# Tuning a nanobody against a DUF2524 family protein

The target is a DUF2524 family protein from Bacillaceae: MVTNNELEHFLNKVQSVVDQGLDELLETKMIRENDPSDYSYIQFQLHELVEESDQLMKKFPDQHEQLSDVQQKIKEIQEVMVKGIF

The starting nanobody, numbered sequentially along its chain: QVQLQESGGGLVQTGGSLRLSCKASGRGLILRIVAWSRQAPGKQREFVASIRVSTGSTYYSGSVKGRFTVSRDNAKETVYLQMNDLKPEDSAVYYCAAPFVDSGLSVKSVKEYWGRGTQVTVSS

Nothing here is measured at the bench: the structures and the effects on binding are all computed predictions.

## Arg32Gln and Leu105Tyr

In the binder's CDR1 loop, Arg32 forms salt bridges with target Asp19 and Asp23, hydrogen-bonds to the Asp19 backbone, and lies against Leu22 and Leu26. In CDR3, Leu105 touches target Val18 and Lys73.

With the starting design as the baseline, the predicted binding outcome for Arg32Gln plus Leu105Tyr is a large loss. No reliable binding arrangement emerges, and both are dropped. Neutral glutamine cannot form salt bridges, a plausible cause, though the bulkier tyrosine may contribute.

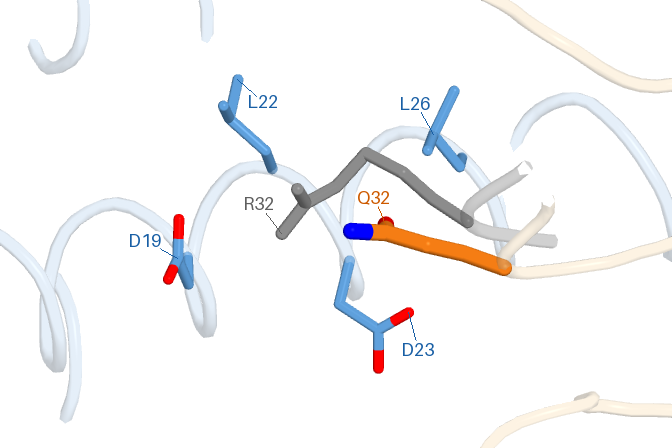
Arg32Gln, with the old side chain in gray, the new one in orange, and target Asp19, Leu22, Asp23 and Leu26 in blue. Only one of the repeated predictions is pictured each time, with dashes for its possible hydrogen bonds; the discussion ignores those that don't recur across predictions.

## Ser50Ala

Binder Ser50, in CDR2, only grazes target Glu27. When introduced into the baseline, Ser50Ala is predicted to impair binding. The nanobody's placement becomes uncertain, so the cause is unclear, although a hydroxyl may suit the nearby carboxylate better than a methyl group does. Serine stays.

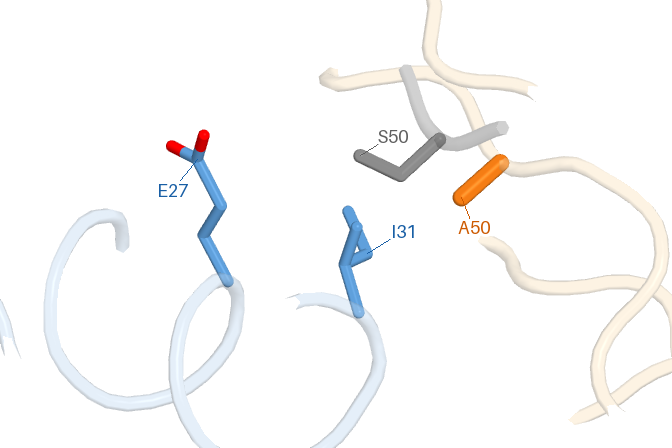
Ser50Ala beside target Glu27 and Ile31.

## Ile33Val, Ser54Lys and Pro99Gly

Binder Ile33 (CDR1) rests on target Asp23, Leu26 and Glu27. Ser54 (CDR2) brushes target Asp23, and Pro99 (CDR3) sits against target Leu26 and Met30.

Consider Ile33Val, Ser54Lys and Pro99Gly together. Relative to the baseline, predicted affinity is raised, and all three are carried forward.

Val33 keeps its predecessor's partners and adds target Met30, Lys54 forms a salt bridge with target Asp19, and Gly99 makes only faint contact. Nearby, binder Val107 gains target Ile77, while binder Val101 loses target Leu26. Extra positive charge facing an acidic patch is an appealing explanation, but glycine may also let CDR3 settle differently.

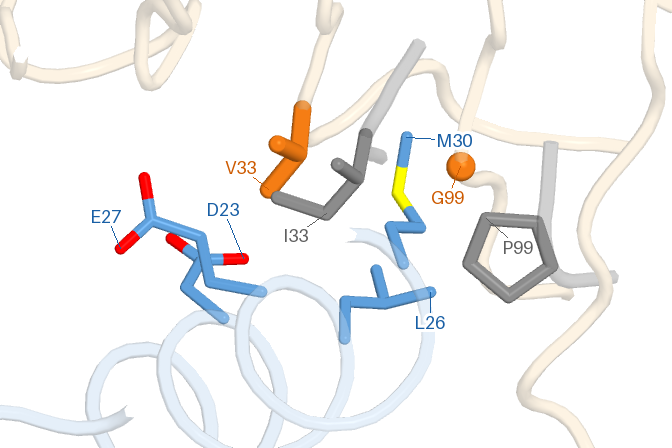
Ile33Val and Pro99Gly with target Asp23, Leu26, Glu27 and Met30.

## Val33Ala, Arg52Asn and Val110Ala

Binder Val33 covers target Asp23, Leu26, Glu27 and Met30. Arg52 (CDR2) forms salt bridges with target Glu24 and Glu27, and Val110 (CDR3) touches target Leu26 and Phe86.

One would expect the candidate carrying Val33Ala, Arg52Asn and Val110Ala to bind far more weakly than the baseline. It yields no trustworthy complex and is set aside. Removing nonpolar surface and a charge together probably costs too much.

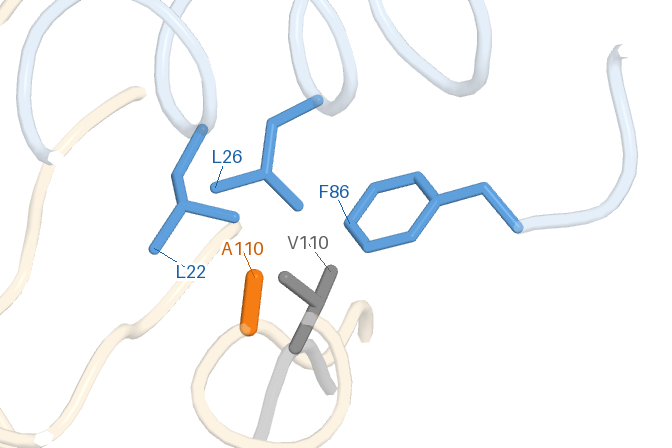
Val110Ala near target Leu22, Leu26 and Phe86.

## Arg32Lys and Ser50Tyr

Binder Arg32 pairs with target Asp19 and Asp23, while Ser50 now hydrogen-bonds to target Glu27. Against the baseline, the computed binding outcome for Arg32Lys with Ser50Tyr is a heavy loss, and neither is kept.

The new contacts cannot be read with confidence. Lysine retains the charge but lacks arginine's flat hydrogen-bonding group, and tyrosine may crowd a small site. Either could be responsible.

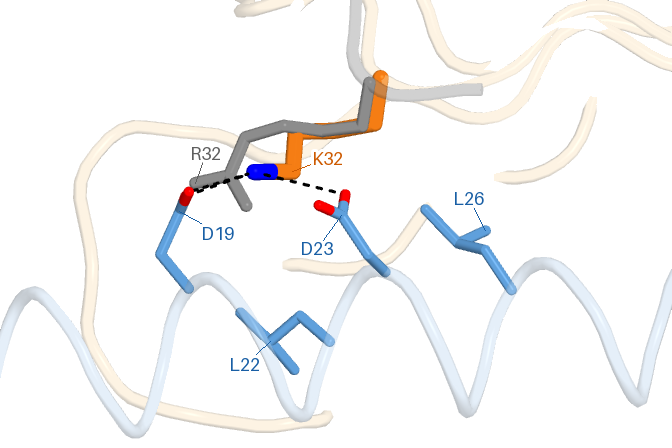
Arg32Lys facing target Asp19, Leu22, Asp23 and Leu26.

## Arg52Asn

Binder Arg52 leans on target Asp23 and pairs with Glu24 and Glu27. Introduced alone, Arg52Asn severely impairs modelled binding, so the baseline stands.

Asn52 hydrogen-bonds to target Asp23, but the salt bridges vanish, as does the bond from binder Ser50 to target Glu27. A short, neutral amide seems a poor replacement for a long cation among these acids.

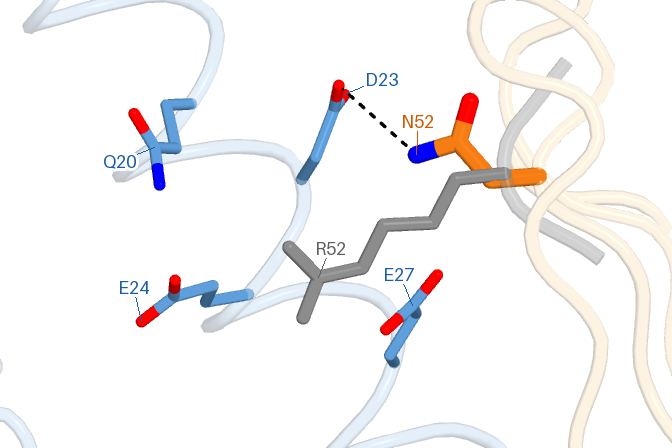
Arg52Asn among target Gln20, Asp23, Glu24 and Glu27.

## Gly104Arg

Binder Gly104, in CDR3, has no consistent target contact. Consider Gly104Arg: predicted affinity rises, and this candidate becomes the baseline.

Arg104 lies against target Gln15 and makes a backbone hydrogen bond with it, while binder Ser106 now touches target Lys73. The benefit may come from the loop's position as much as from the added charge.

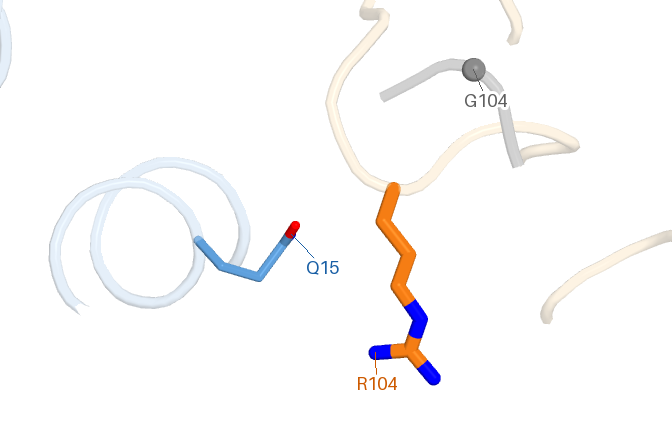
Gly104Arg by target Gln15, with the old binder overlaid on the new pose.

## Arg32Asn, Val33Ser and Arg52Glu

Binder Arg32 and Arg52 pair with the target's Asp19, Asp23, Glu24 and Glu27, and Val33's partners include target Leu26 and Met30. One would expect Arg32Asn, Val33Ser and Arg52Glu together to leave binding much weaker than the baseline's.

No dependable bound structure results, and the candidate is discarded. It probably suffers from losing salt bridges, making a nonpolar contact polar and pointing an acid at other acids.

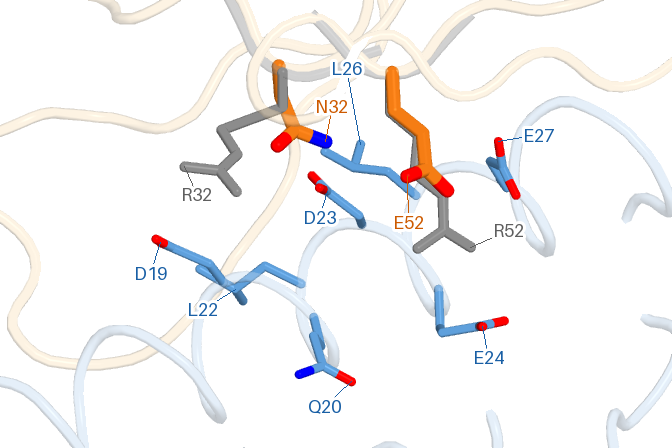
Arg52Glu and Arg32Asn, overlaid on the earlier design's pose, near target Asp19, Asp23, Glu24 and Glu27.

## Val101Leu

Binder Val101, in CDR3, just reaches target Leu22. Compared with the baseline, the predicted binding outcome for Val101Leu is a loss, so valine stays.

Leu101 meets target Leu22 more fully, but binder Arg32 loses its packing and backbone hydrogen bond with target Asp19. The larger side chain may improve its own contact at a neighbor's expense.

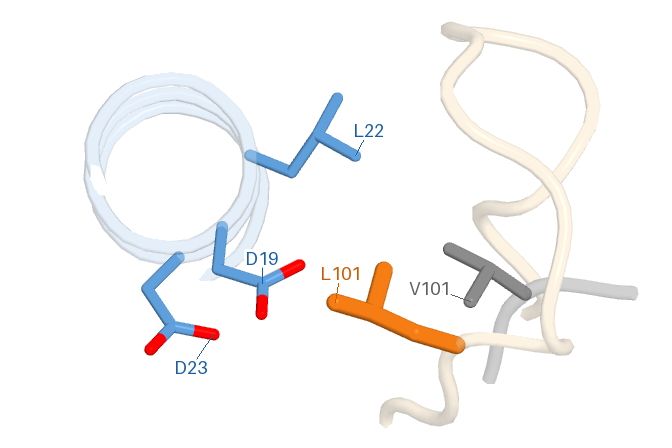
Val101Leu alongside target Asp19, Leu22 and Asp23.

## Arg104Ser and Val107Ala

Binder Arg104 engages target Gln15, and Val107, also in CDR3, nestles among target Leu22, Glu76, Ile77, Val80 and Phe86. When introduced together, Arg104Ser and Val107Ala improve predicted binding, and both join the baseline.

Ser104 makes a backbone hydrogen bond with target Lys73. Ala107 makes one with target Glu76 and still touches Ile77 and Val80. Binder Ser106 also bonds to target Glu76, while Leu105 moves from target Gln15 and Val18 to Leu22. Smaller side chains plausibly let the loop draw closer to the helix.

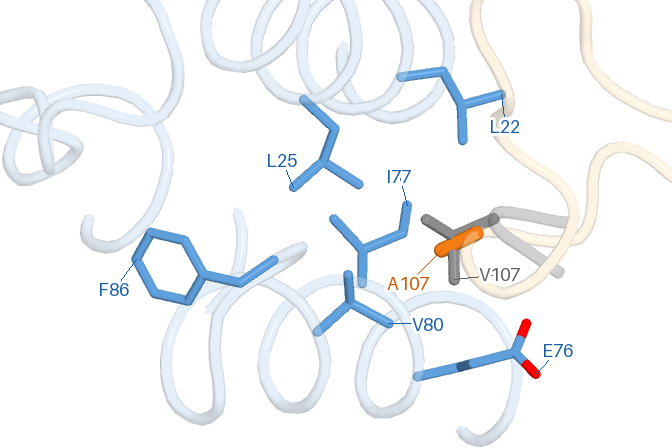
Val107Ala amid target Leu22, Glu76, Ile77, Val80 and Phe86.

## Ala98Arg and Ala107Asp

Binder Ala98, in CDR3, skims target Met30, while Ala107 sits on target Glu76, Ile77 and Val80. Take Ala98Arg with Ala107Asp: computed affinity falls far below the baseline, and both are rejected.

Arg98 remains marginal, Asp107 finds no stable contact, and binder Ser104 and Ser106 lose their hydrogen bonds to the target. Aspartate probably fits badly between a glutamate and nonpolar side chains, though Arg98 may share the blame.

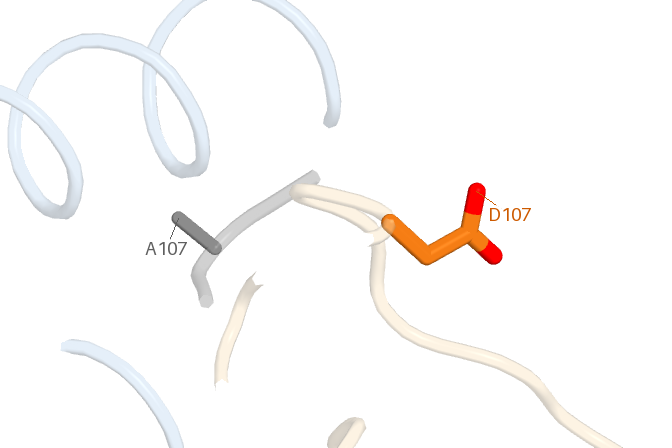
Ala107Asp, with the old binder overlaid on the new pose and no target residue near enough to draw.

## Val33Ile and Ala107Val

Binder Val33 contacts target Asp23, Leu26, Glu27 and Met30, and Ala107 has its backbone bond with target Glu76. The Val33Ile and Ala107Val candidate, which restores the starting residues, is expected to bind more weakly than the baseline and is not kept.

Ile33 has the same partners. Val107 adds target Leu22 and Phe86, but both it and binder Ser106 lack the hydrogen bonds to target Glu76. This suggests that extra packing does not repay those bonds.

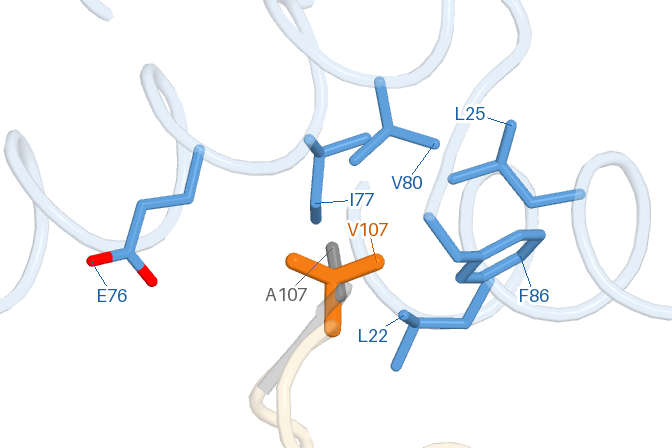
Ala107Val with target Leu22, Glu76, Ile77, Val80 and Phe86.

## Val101Ile

Binder Val101 now rests against target Leu22. The modelled binding outcome for Val101Ile is a large loss, leaving the baseline unchanged.

Ile101 still touches target Leu22, but binder Leu105 no longer does, and Ala107 loses its backbone bond with target Glu76. A little extra bulk may be enough to displace the loop.

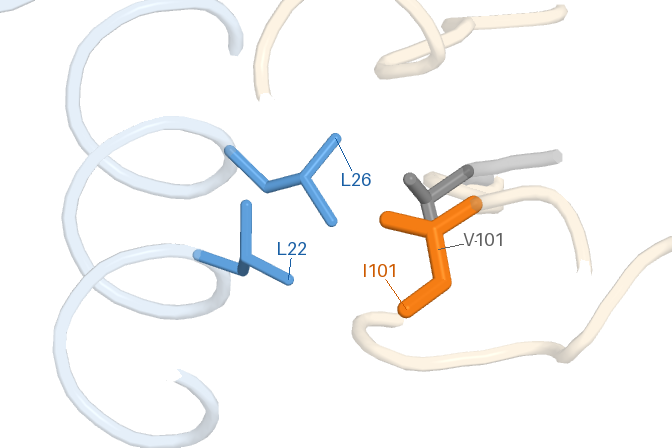
Val101Ile next to target Leu22 and Leu26.

## Arg52Asn, Tyr59Arg and Ala107Leu

Binder Arg52 pairs with target Glu24 and Glu27, Tyr59 (CDR2) has no lasting contact, and Ala107 bonds to target Glu76. Introduced into the baseline, Arg52Asn, Tyr59Arg and Ala107Leu greatly impair predicted binding, and none is retained.

Asn52 hydrogen-bonds to target Asp23, and Arg59 forms salt bridges with target Glu27 and Glu33. Leu107 keeps target Ile77 and Val80 but loses Glu76. The new bridges apparently cannot offset the losses, and Arg52Asn is already costly alone.

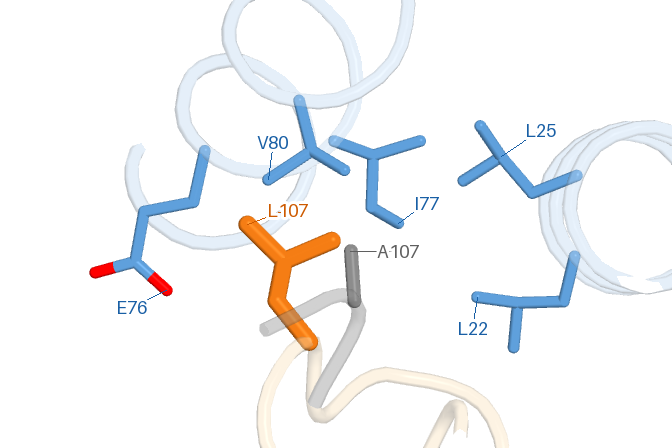
Ala107Leu near target Leu22, Leu25, Glu76, Ile77 and Val80.

## Val101Arg and Lys108His

In the binder's CDR3, Val101 touches target Leu22 and Lys108 lies along target Glu76. Consider Val101Arg with Lys108His. Predicted affinity is sharply lowered, so the baseline holds.

Arg101 keeps target Leu22 and forms a salt bridge with Asp19, but binder Arg32 loses its hydrogen bond to that residue's backbone. His108 merely brushes target Phe86. Competition between the arginines, or removal of a cation near target Glu76, could explain the result.

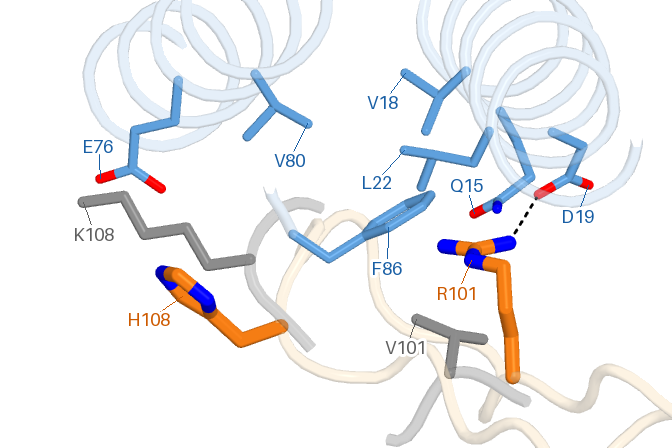
Val101Arg and Lys108His with target Asp19, Leu22, Glu76 and Phe86.

## Phe100Met, Leu105Val and Ser106Asn

Binder Phe100 (CDR3) grazes target Leu26, Leu105 meets target Leu22, and Ser106 hydrogen-bonds to target Glu76. One would expect the candidate with Phe100Met, Leu105Val and Ser106Asn to bind far more weakly than the baseline, and it is dropped.

Met100 stays peripheral, Val105 and Asn106 make no persistent contact, and the backbone bonds from binder Ser104 and Ala107 disappear. This stretch of loop seems to lose its hold as a unit.

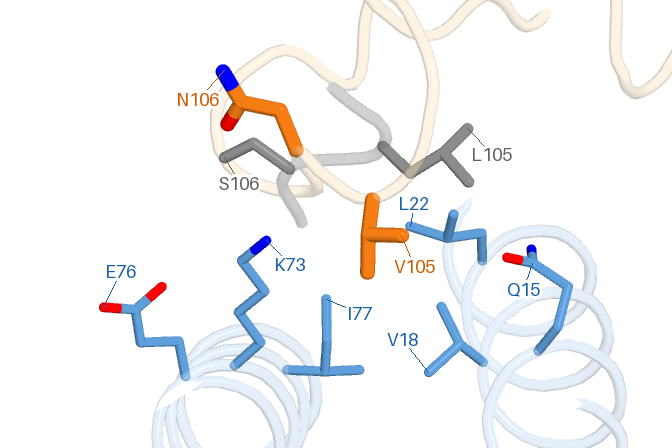
Leu105Val and Ser106Asn with target Val18, Leu22, Lys73 and Glu76.

## Phe100Arg and Ala107Asn

Binder Phe100 lightly touches target Leu26, while Ala107 fits against target Glu76, Ile77 and Val80. Relative to the baseline, the predicted binding outcome for Phe100Arg plus Ala107Asn is a steep loss, and neither is adopted.

The complex is too uncertain to interpret, though a larger, polar residue at 107 may disturb a close, partly nonpolar fit.

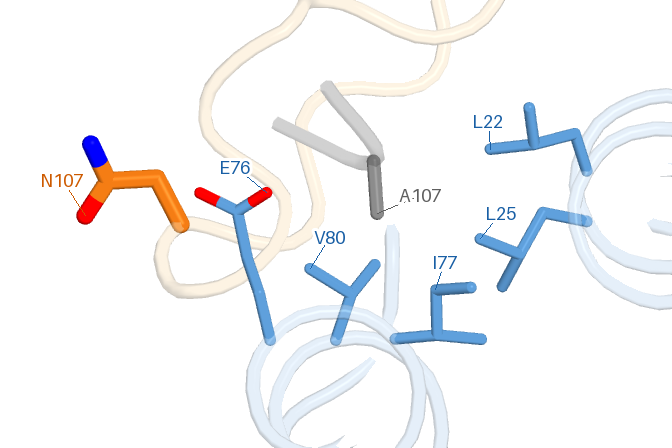
Ala107Asn, overlaid on the earlier design's pose, near target Glu76, Ile77 and Val80.

## Val34Ile and Ala98Phe

Binder Val34 (CDR1) and Ala98 each make glancing contact with target Met30. Added to the baseline, Val34Ile and Ala98Phe impair computed binding and are left out.

Both new residues still only skim target Met30, and binder Arg32 gains target Leu22. These contacts do not explain the loss.

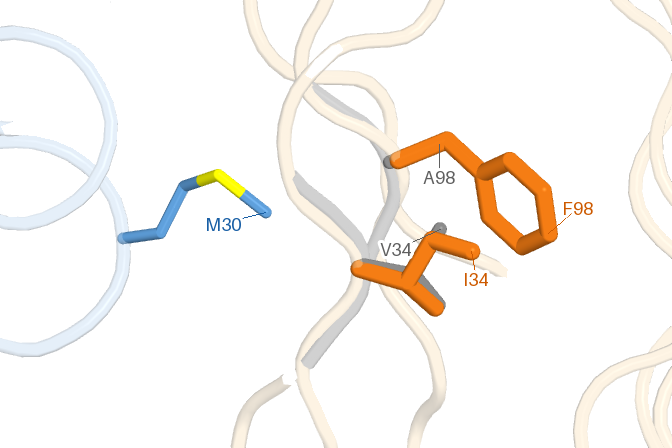
Val34Ile and Ala98Phe around target Met30.

## The resulting design

The best design carries Ile33Val, Ser54Lys, Pro99Gly, Gly104Ser and Val107Ala. It is predicted to bind far better than the start, with a confidently modelled interface.

Its sequence: QVQLQESGGGLVQTGGSLRLSCKASGRGLILRVVAWSRQAPGKQREFVASIRVKTGSTYYSGSVKGRFTVSRDNAKETVYLQMNDLKPEDSAVYYCAAGFVDSSLSAKSVKEYWGRGTQVTVSS

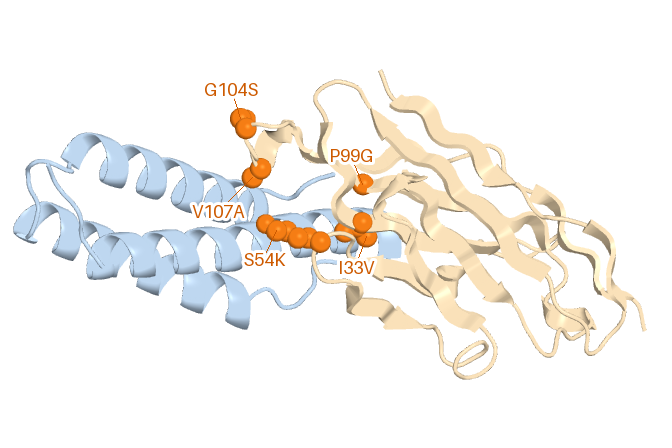
The whole final complex, with the target in pale blue, the binder in pale orange and side chains that differ from the start as orange spheres.

## What this target wants

The predictions favor long, positive side chains facing the target's acidic helix: binder Arg32 for target Asp19 and Asp23, Arg52 for target Glu24 and Glu27, and Lys54 for target Asp19. The evidence is cleanest for Arg52, the only one of these changed alone.

Nonpolar contacts run alongside. Binder Val33 covers target Leu26 and Met30, Val101 and Leu105 share target Leu22, Val110 meets target Leu25 and Leu26, and framework Phe47 touches target Ile31. Binder Glu112 adds a salt bridge to target Lys29.

Near target Lys73 and Glu76, the predictions favor small residues, with binder Ser104, Ser106 and Ala107 supplying hydrogen bonds. They disfavor removing the Ser50 hydroxyl or enlarging Val101, and every candidate that replaces Arg32 or enlarges Ala107 fares worse, though always with other substitutions present. Be wary of any new contact that costs the existing salt bridges or the loop's hydrogen bonds.